The target was the Atu4866 domain-containing protein from Actinoplanes.

Target sequence, numbered sequentially along the chain: MRFHRHVDTTDLDAAGVPVGPWLSADGTVRLDIKTDGTYVGKVLGRKRPARGTYHLEDGVLTLDDDSGLHTPVTVRGDALEMAGHRLGRVAL

Starting nanobody (VHH), also numbered sequentially along the chain shown: EVQLVESGGGLVQPGGSLRLSCAASGRTSRILALAWFRQAPGQEREFVAGITLRGGTTLYADSVRGRFTNSRDNSKNTLYLQMNSLRAEDTAVYYCAAIYDEYDSDTGYGYLSAYWGQGTLVTVSS

Computed backbone of the complex, before any changes:
Amino acid sequence: MRFHRHVDTTDLDAAGVPVGPWLSADGTVRLDIKTDGTYVGKVLGRKRPARGTYHLEDGVLTLDDDSGLHTPVTVRGDALEMAGHRLGRVAL
Amino acid sequence: EVQLVESGGGLVQPGGSLRLSCAASGRTSRILALAWFRQAPGQEREFVAGITLRGGTTLYADSVRGRFTNSRDNSKNTLYLQMNSLRAEDTAVYYCAAIYDEYDSDTGYGYLSAYWGQGTLVTVSS
Repeated sequence: MRFHRHVDTTDLDAAGVPVGPWLSADGTVRLDIKTDGTYVGKVLGRKRPARGTYHLEDGVLTLDDDSGLHTPVTVRGDALEMAGHRLGRVAL
Repeated sequence: EVQLVESGGGLVQPGGSLRLSCAASGRTSRILALAWFRQAPGQEREFVAGITLRGGTTLYADSVRGRFTNSRDNSKNTLYLQMNSLRAEDTAVYYCAAIYDEYDSDTGYGYLSAYWGQGTLVTVSS
């Protein structure tokens, strides 16, 4: 078995997780990645957030929704790519 | 609530420049982002440019990247859109939007909402 250690970006926190709030380019998708291992996803026009946990394996972050859906998140420099959205970091 | 007043639209020749302003007043303390959208006749409203109010992160649609610059005046909650190298396809009504994370007391959750200005017309024609 080949162990592959891969650093895909330069903007990871101490745990390699892109914690904090993120917003899509069009302002319609917000993703809050929390230090406690959970996330909240919000979509403009929907009153109920997506919620769940996340895990990071081999440099790939995966959101594990409470419904059972798994969504990969790719870190690209100072942005995230998720479900066809490009998200930039927001300060709160 | 929040009031958004766009200004600066007008008629301009291709290759020209124009600067739009969006003044936000009223309930401005919880705005996450200010953004420009545009709508040409018969088309759906499309995102143009946005800026986060904290951190100042700027996001652009691919069709305007390199030509349009979003900025804001922190002291006045005013969003600016500098439009350079204008093209006929930039002709549209430009809308300012304020994006909030609202609390819904019935569900106990936050949700995203947008409040819109009345729009300002930009016409790019020779």

The poses and effects described here were computed with a structure prediction model, not measured, and may not reflect real binding.

The first mutant carried T57W + Y111F, one edit in CDR2 and one in CDR3. It was predicted to improve binding over the starting design and became the running best. The binder's Thr57 had only grazed the target's Arg89, whereas Trp57 lay against Ala25, Ala79, Leu87 and Gly88. At position 111, Phe kept the contact that Tyr had made with the target's Lys47. The broad aromatic surface of Trp probably suited this largely nonpolar patch, although the two edits were not tested apart.

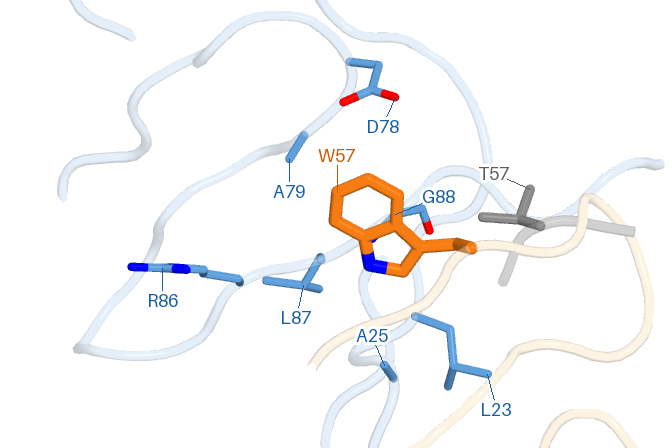
Close-up of T57W, with the old side chain in gray, the new one in orange and the target's Leu23, Ala25, Asp78, Ala79, Arg86, Leu87 and Gly88 in blue. In every panel, a dashed line is a polar contact in that particular model; the discussion ignores those that don't recur across predictions.

The next mutant carried L59Q, also in CDR2. Its predicted effect was positive, and the edit was carried forward. Both the old Leu59 and the new Gln59 rested against the target's Ala25, so the direct contact hardly changed. Elsewhere, the binder's Leu32 in CDR1 gained a contact with the target's Leu23. These contacts give no clear reason for the improvement; they show only that a polar side chain was accepted here in place of a greasy one.

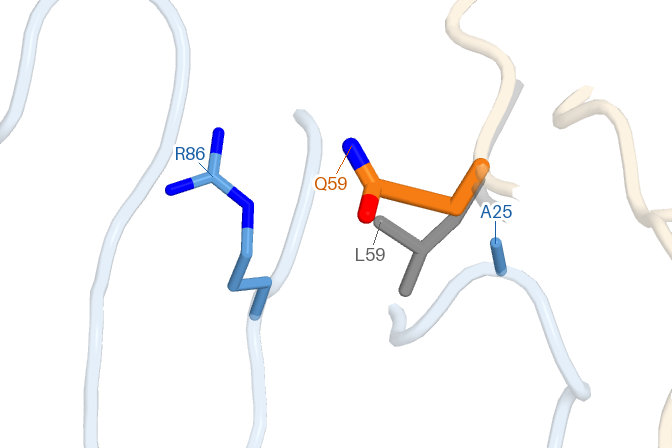
Close-up of L59Q, with the target's Ala25 and Arg86.

Y109S + L112V then changed two CDR3 residues. This mutant was much less likely to bind, by the model, and the running best was kept. In that design, Tyr109 sat on the target's Pro49 and Arg51, while Leu112 filled a wide area formed by Leu23, Thr28, Val29, Arg30, Lys42, Val43 and Leu44. For the mutant, the model reached no reliable placement, so its contacts cannot be compared. Both replacements are smaller, and lost contact surface may have contributed, but the pair does not show which edit mattered more.

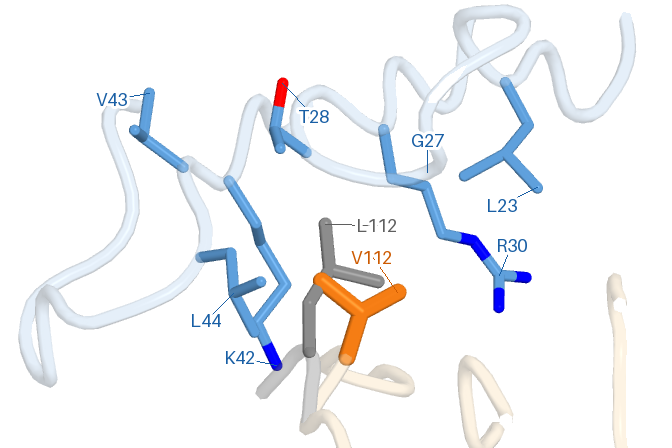
Close-up of L112V, with the target's Leu23, Gly27, Thr28, Arg30, Lys42, Val43 and Leu44.

I99T + F111Y came next, both in CDR3, the second restoring the starting residue. Predicted binding was improved, and the mutant became the running best. Ile99 had lain against the target's Gly27; Thr99 stayed there and added a hydrogen bond from its side chain to the Gly27 backbone. Tyr111 touched Lys47 as Phe111 had. Leu32 lost its contact with Leu23. The new polar contact at Thr99 is a plausible source of the gain, but the edits were made together.

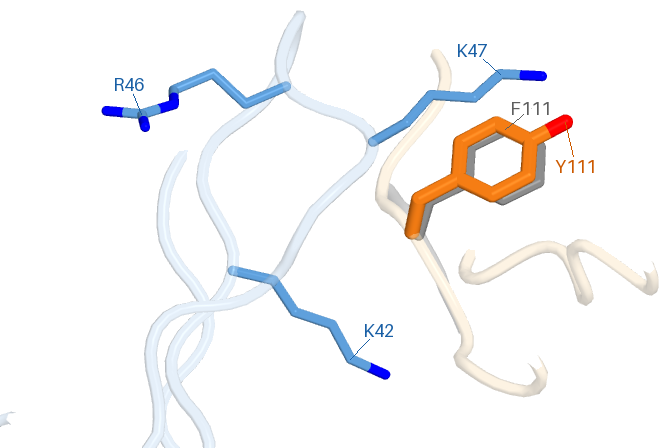
Close-up of F111Y, with the target's Lys42, Arg46 and Lys47.

Y109W exchanged one CDR3 aromatic for a larger one. It was predicted to impair binding, and the running best stayed in place. Tyr109 had touched the target's Pro49 and Arg51 and formed a hydrogen bond with Arg51. Trp109 kept the two packing contacts but not the hydrogen bond, and the binder's Asp101 no longer lay against Lys42. The bulkier ring may have fitted less well, since aromatic character was retained.

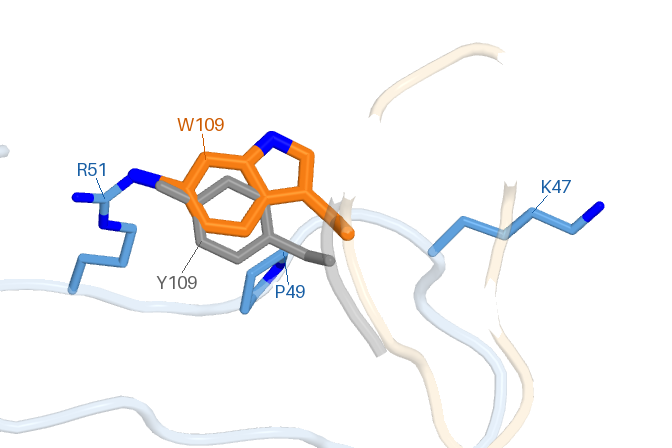
Close-up of Y109W, with the target's Lys47, Pro49 and Arg51.

W57I + L112I placed Ile at one CDR2 and one CDR3 position. The predicted effect was strongly negative, and neither edit was kept. Trp57 had covered the target's Ser24, Ala25, Ala79, Arg86, Leu87 and Gly88; Ile57 reached only Gly88. Ile112 held on to Thr28, Val29, Lys42 and Leu44 but lost Arg30 and Val43. New contacts from Leu32, Ile51 and Thr52 to the target's Leu23 and Ala25 did not offset this. The smaller surface at position 57 is a likely contributor, though the pair leaves its share open.

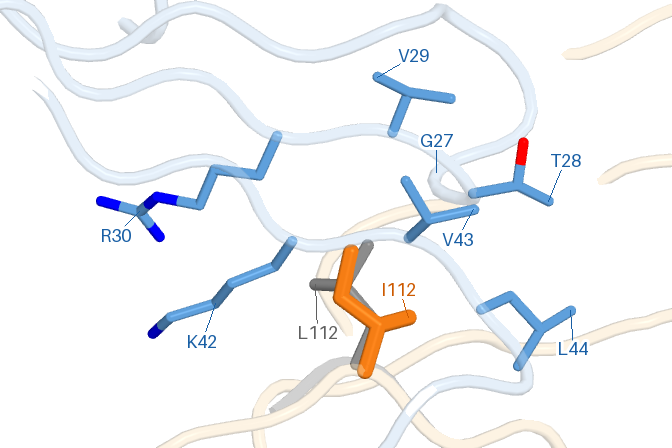
Close-up of L112I, made here together with W57I, with the target's Gly27, Thr28, Val29, Arg30, Lys42, Val43 and Leu44.

D104L replaced an acidic CDR3 residue with a nonpolar one. Predicted binding was reduced, and Asp104 was retained. In the running best, Asp104 formed a salt bridge with the target's Lys47, while Leu104 had no lasting contact with the target. Leu carries no charge to pair with the lysine, which probably explains the loss.

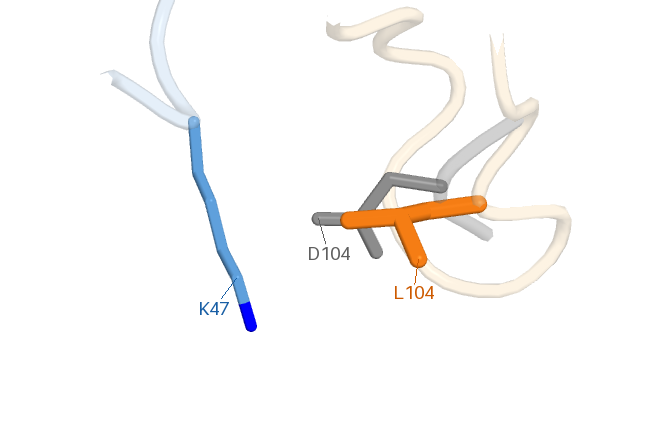
Close-up of D104L, with the target's Lys47.

A35L + S113Y enlarged one residue in CDR1 and one in CDR3. This mutant was predicted to impair binding severely, and the running best was unchanged. Ala35 had rested on the target's Asp26, and Ser113 had made only slight contact with Leu44. The model could not place the mutant dependably, so no new contacts can be read. Added bulk in a close-fitting region may be to blame, but the edits were not separated.

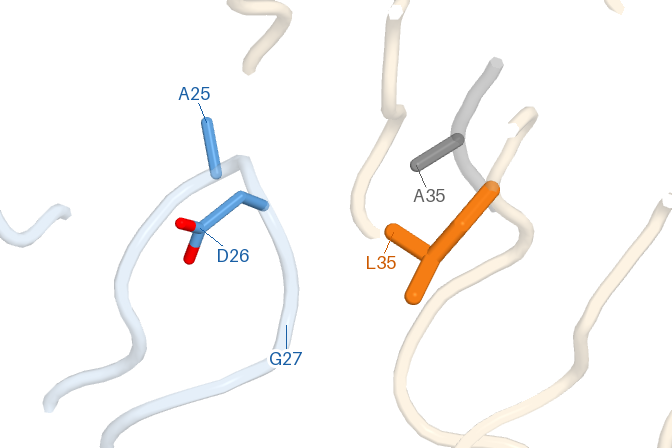
Close-up of A35L, with the target's Ala25, Asp26 and Gly27.

Y109L + L112I altered two CDR3 residues that face the target. Predicted binding was essentially unchanged, and the mutant was not carried forward. Leu109 kept Pro49 but exchanged Arg51, with its hydrogen bond, for packing against Arg48. Ile112 touched Lys42, Val43 and Leu44, having lost Thr28, Val29 and Arg30. Leu32, Ala33 and Ile51 gained contacts with the target's Leu23, Asp26 and Ala25, which may have balanced the losses.

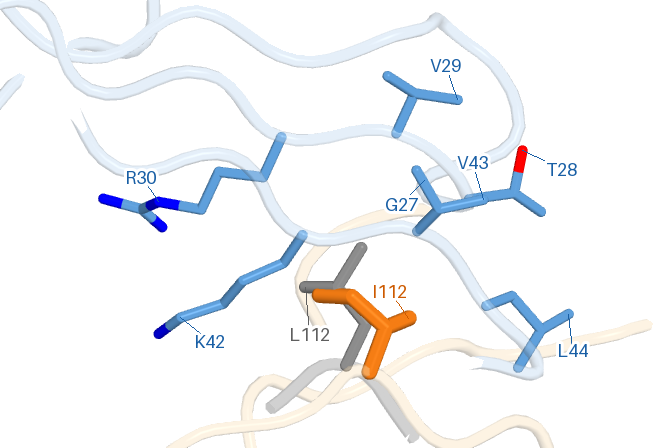
Close-up of L112I, made here together with Y109L, with the target's Gly27, Thr28, Val29, Arg30, Lys42, Val43 and Leu44.

G55P changed a CDR2 glycine that had no lasting contact with the target. The mutant was more likely to bind, by the model, and became the running best. Pro55 made slight contact with the target's Arg89 and Val90, and the backbone of the neighboring Arg54 gained a hydrogen bond with the backbone of Ala91. Proline is less flexible than glycine, which may have helped the loop hold this arrangement.

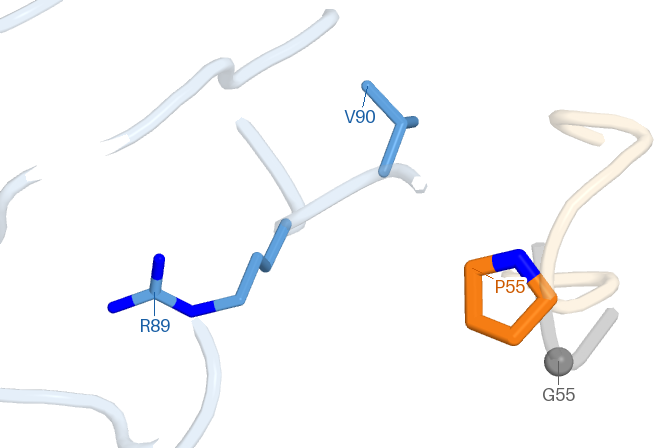
Close-up of G55P, with the target's Arg89 and Val90.

R54L removed a positive charge from CDR2. Predicted binding was unchanged, so the running best kept Arg54. The backbone hydrogen bond with the target's Ala91 persisted, while the side chain's packing against Ala91 was lost. The binder's backbone makes that hydrogen bond, so it did not depend on the arginine side chain, which may be why the edit cost so little.

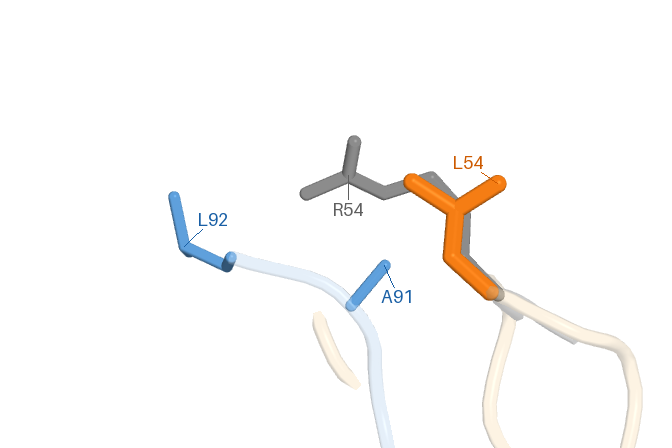
Close-up of R54L, with the target's Ala91 and Leu92.

D101L + S113D removed an acidic residue from one CDR3 position and introduced one at another. The predicted effect was positive, and both edits were carried forward. Asp101 had formed salt bridges with the target's Arg30 and Lys42, whereas Leu101 only brushed against them. Asp113, like Ser113, made slight contact with Leu44. The binder's framework residue Phe37 gained a contact with Asp26. The lost salt bridges would suggest the opposite result, so these contacts do not explain the gain, nor can it be assigned to either edit.

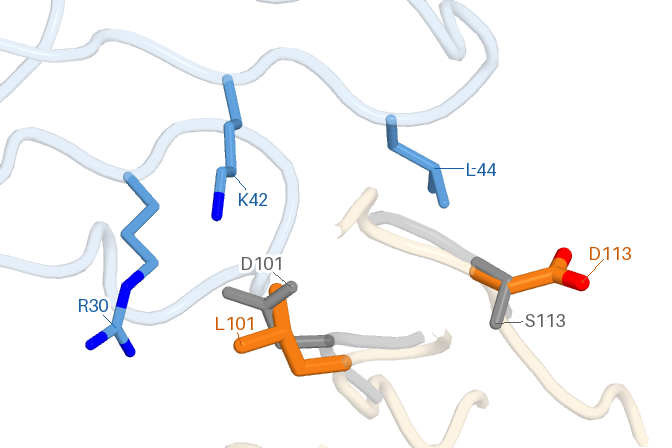
Close-up of D101L + S113D, with the target's Arg30, Lys42 and Leu44.

T99N replaced one polar CDR3 residue with another. It was predicted to impair binding severely, and Thr99 was kept. Thr99 had packed against the target's Gly27 and held its backbone through a side-chain hydrogen bond. With Asn99, the model found no trustworthy pose. Asn is also polar, so polarity alone was evidently not enough; its larger side chain may have fitted poorly.

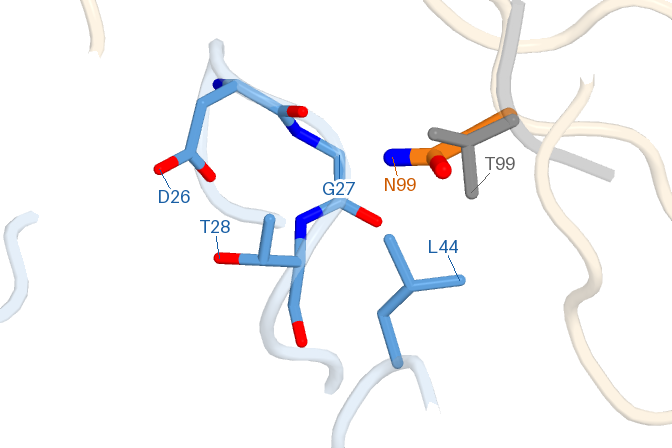
Close-up of T99N, laid onto the earlier design's pose, with the target's Asp26, Gly27, Thr28 and Leu44.

A33L + L112M altered one residue in CDR1 and one in CDR3. The mutant was much less likely to bind, by the model, and was set aside. Ala33 had lightly touched the target's Leu23, Ser24, Ala25 and Gly27, while Leu112 covered Thr28, Val29, Arg30, Lys42, Val43 and Leu44. No dependable pose was obtained for the mutant. Extra bulk at position 33 may have been unwelcome, but the contribution of each edit is unknown.

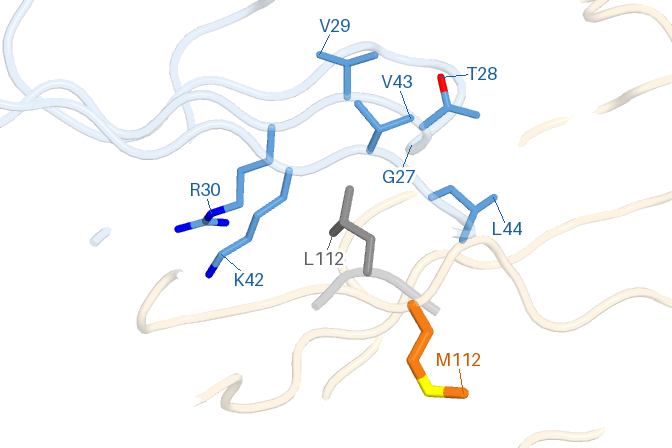
Close-up of L112M, laid onto the earlier design's pose, with the target's Gly27, Thr28, Val29, Arg30, Lys42, Val43 and Leu44.

G50D introduced a charged side chain at a CDR2 glycine. Predicted binding was greatly reduced, and Gly50 was retained. The glycine had only skimmed the target's Ala25, and the mutant could not be positioned with confidence. A larger, charged residue probably did not suit this close approach to a small nonpolar one.

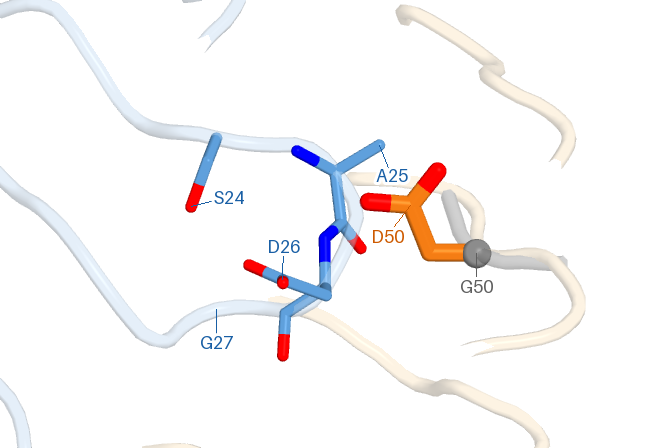
Close-up of G50D, laid onto the earlier design's pose, with the target's Ser24, Ala25, Asp26 and Gly27.

W57E replaced the CDR2 tryptophan with an acidic residue. The predicted effect was strongly negative, and Trp57 stayed. Trp57 had covered Ala25, Ala79, Arg86, Leu87 and Gly88 and formed a hydrogen bond with Asp78; Glu57 kept no stable contact with the target. Asp104 also lost its contact with Lys47. A small, charged side chain could not replace the broad aromatic surface, which likely accounts for much of the loss.

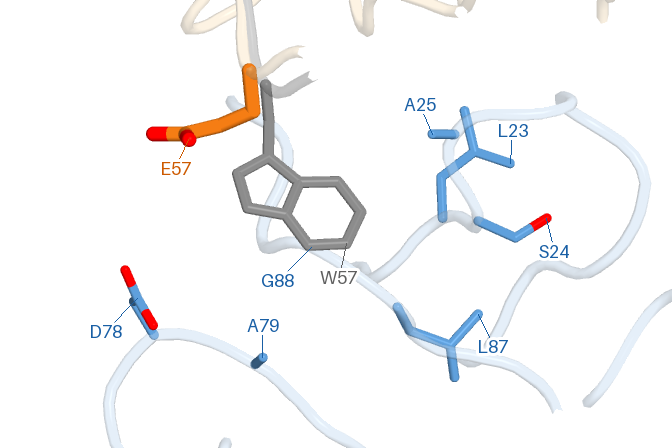
Close-up of W57E, with the target's Leu23, Ser24, Ala25, Asp78, Ala79, Leu87 and Gly88.

The overall best was therefore the mutant that added D101L + S113D to the earlier gains. It differed from the starting design by G55P, T57W, L59Q, I99T, D101L and S113D, and was predicted to bind far better.

Final design: EVQLVESGGGLVQPGGSLRLSCAASGRTSRILALAWFRQAPGQEREFVAGITLRPGWTQYADSVRGRFTNSRDNSKNTLYLQMNSLRAEDTAVYYCAATYLEYDSDTGYGYLDAYWGQGTLVTVSS

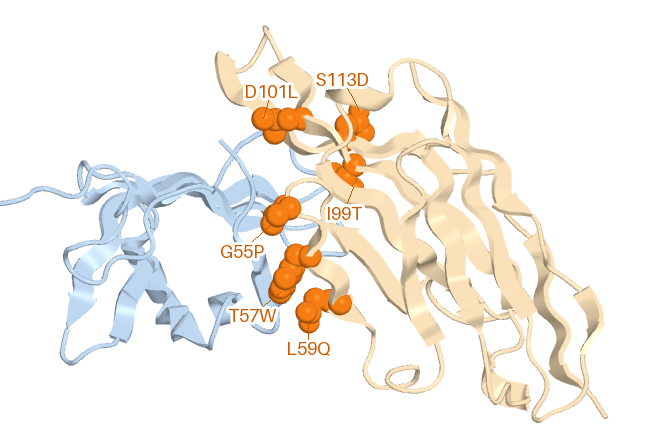
The whole final complex, with the target in pale blue, the binder in pale orange and the side chains that differ from the starting design as orange spheres.

For this target, the predictions favor a large aromatic residue at binder position 57, set against Ala25, Ala79, Arg86, Leu87 and Gly88; Glu failed there alone, and Ile failed in a pair. They favor Thr99 beside Gly27, where Asn was not tolerated, and an acidic Asp104 near Lys47. Tyr109 suited Pro49 and Arg51 better than Trp did, although Leu was accepted alongside L112I. Leu112 covered the widest stretch of the target; Ile was tolerated in one pair, while Val and Met appeared only in failed pairs, so their own effects remain uncertain. In CDR2, Pro55 and Gln59 were each favored when tested alone, whereas the side chain of Arg54 seemed dispensable. The predictions advise against a charged residue at Gly50 and, less certainly, against bulk at Ala33 and Ala35. Finally, the salt bridges of Asp101 were not essential once L101 and D113 were present together, so opposite charges near a lysine or arginine were not always worth keeping.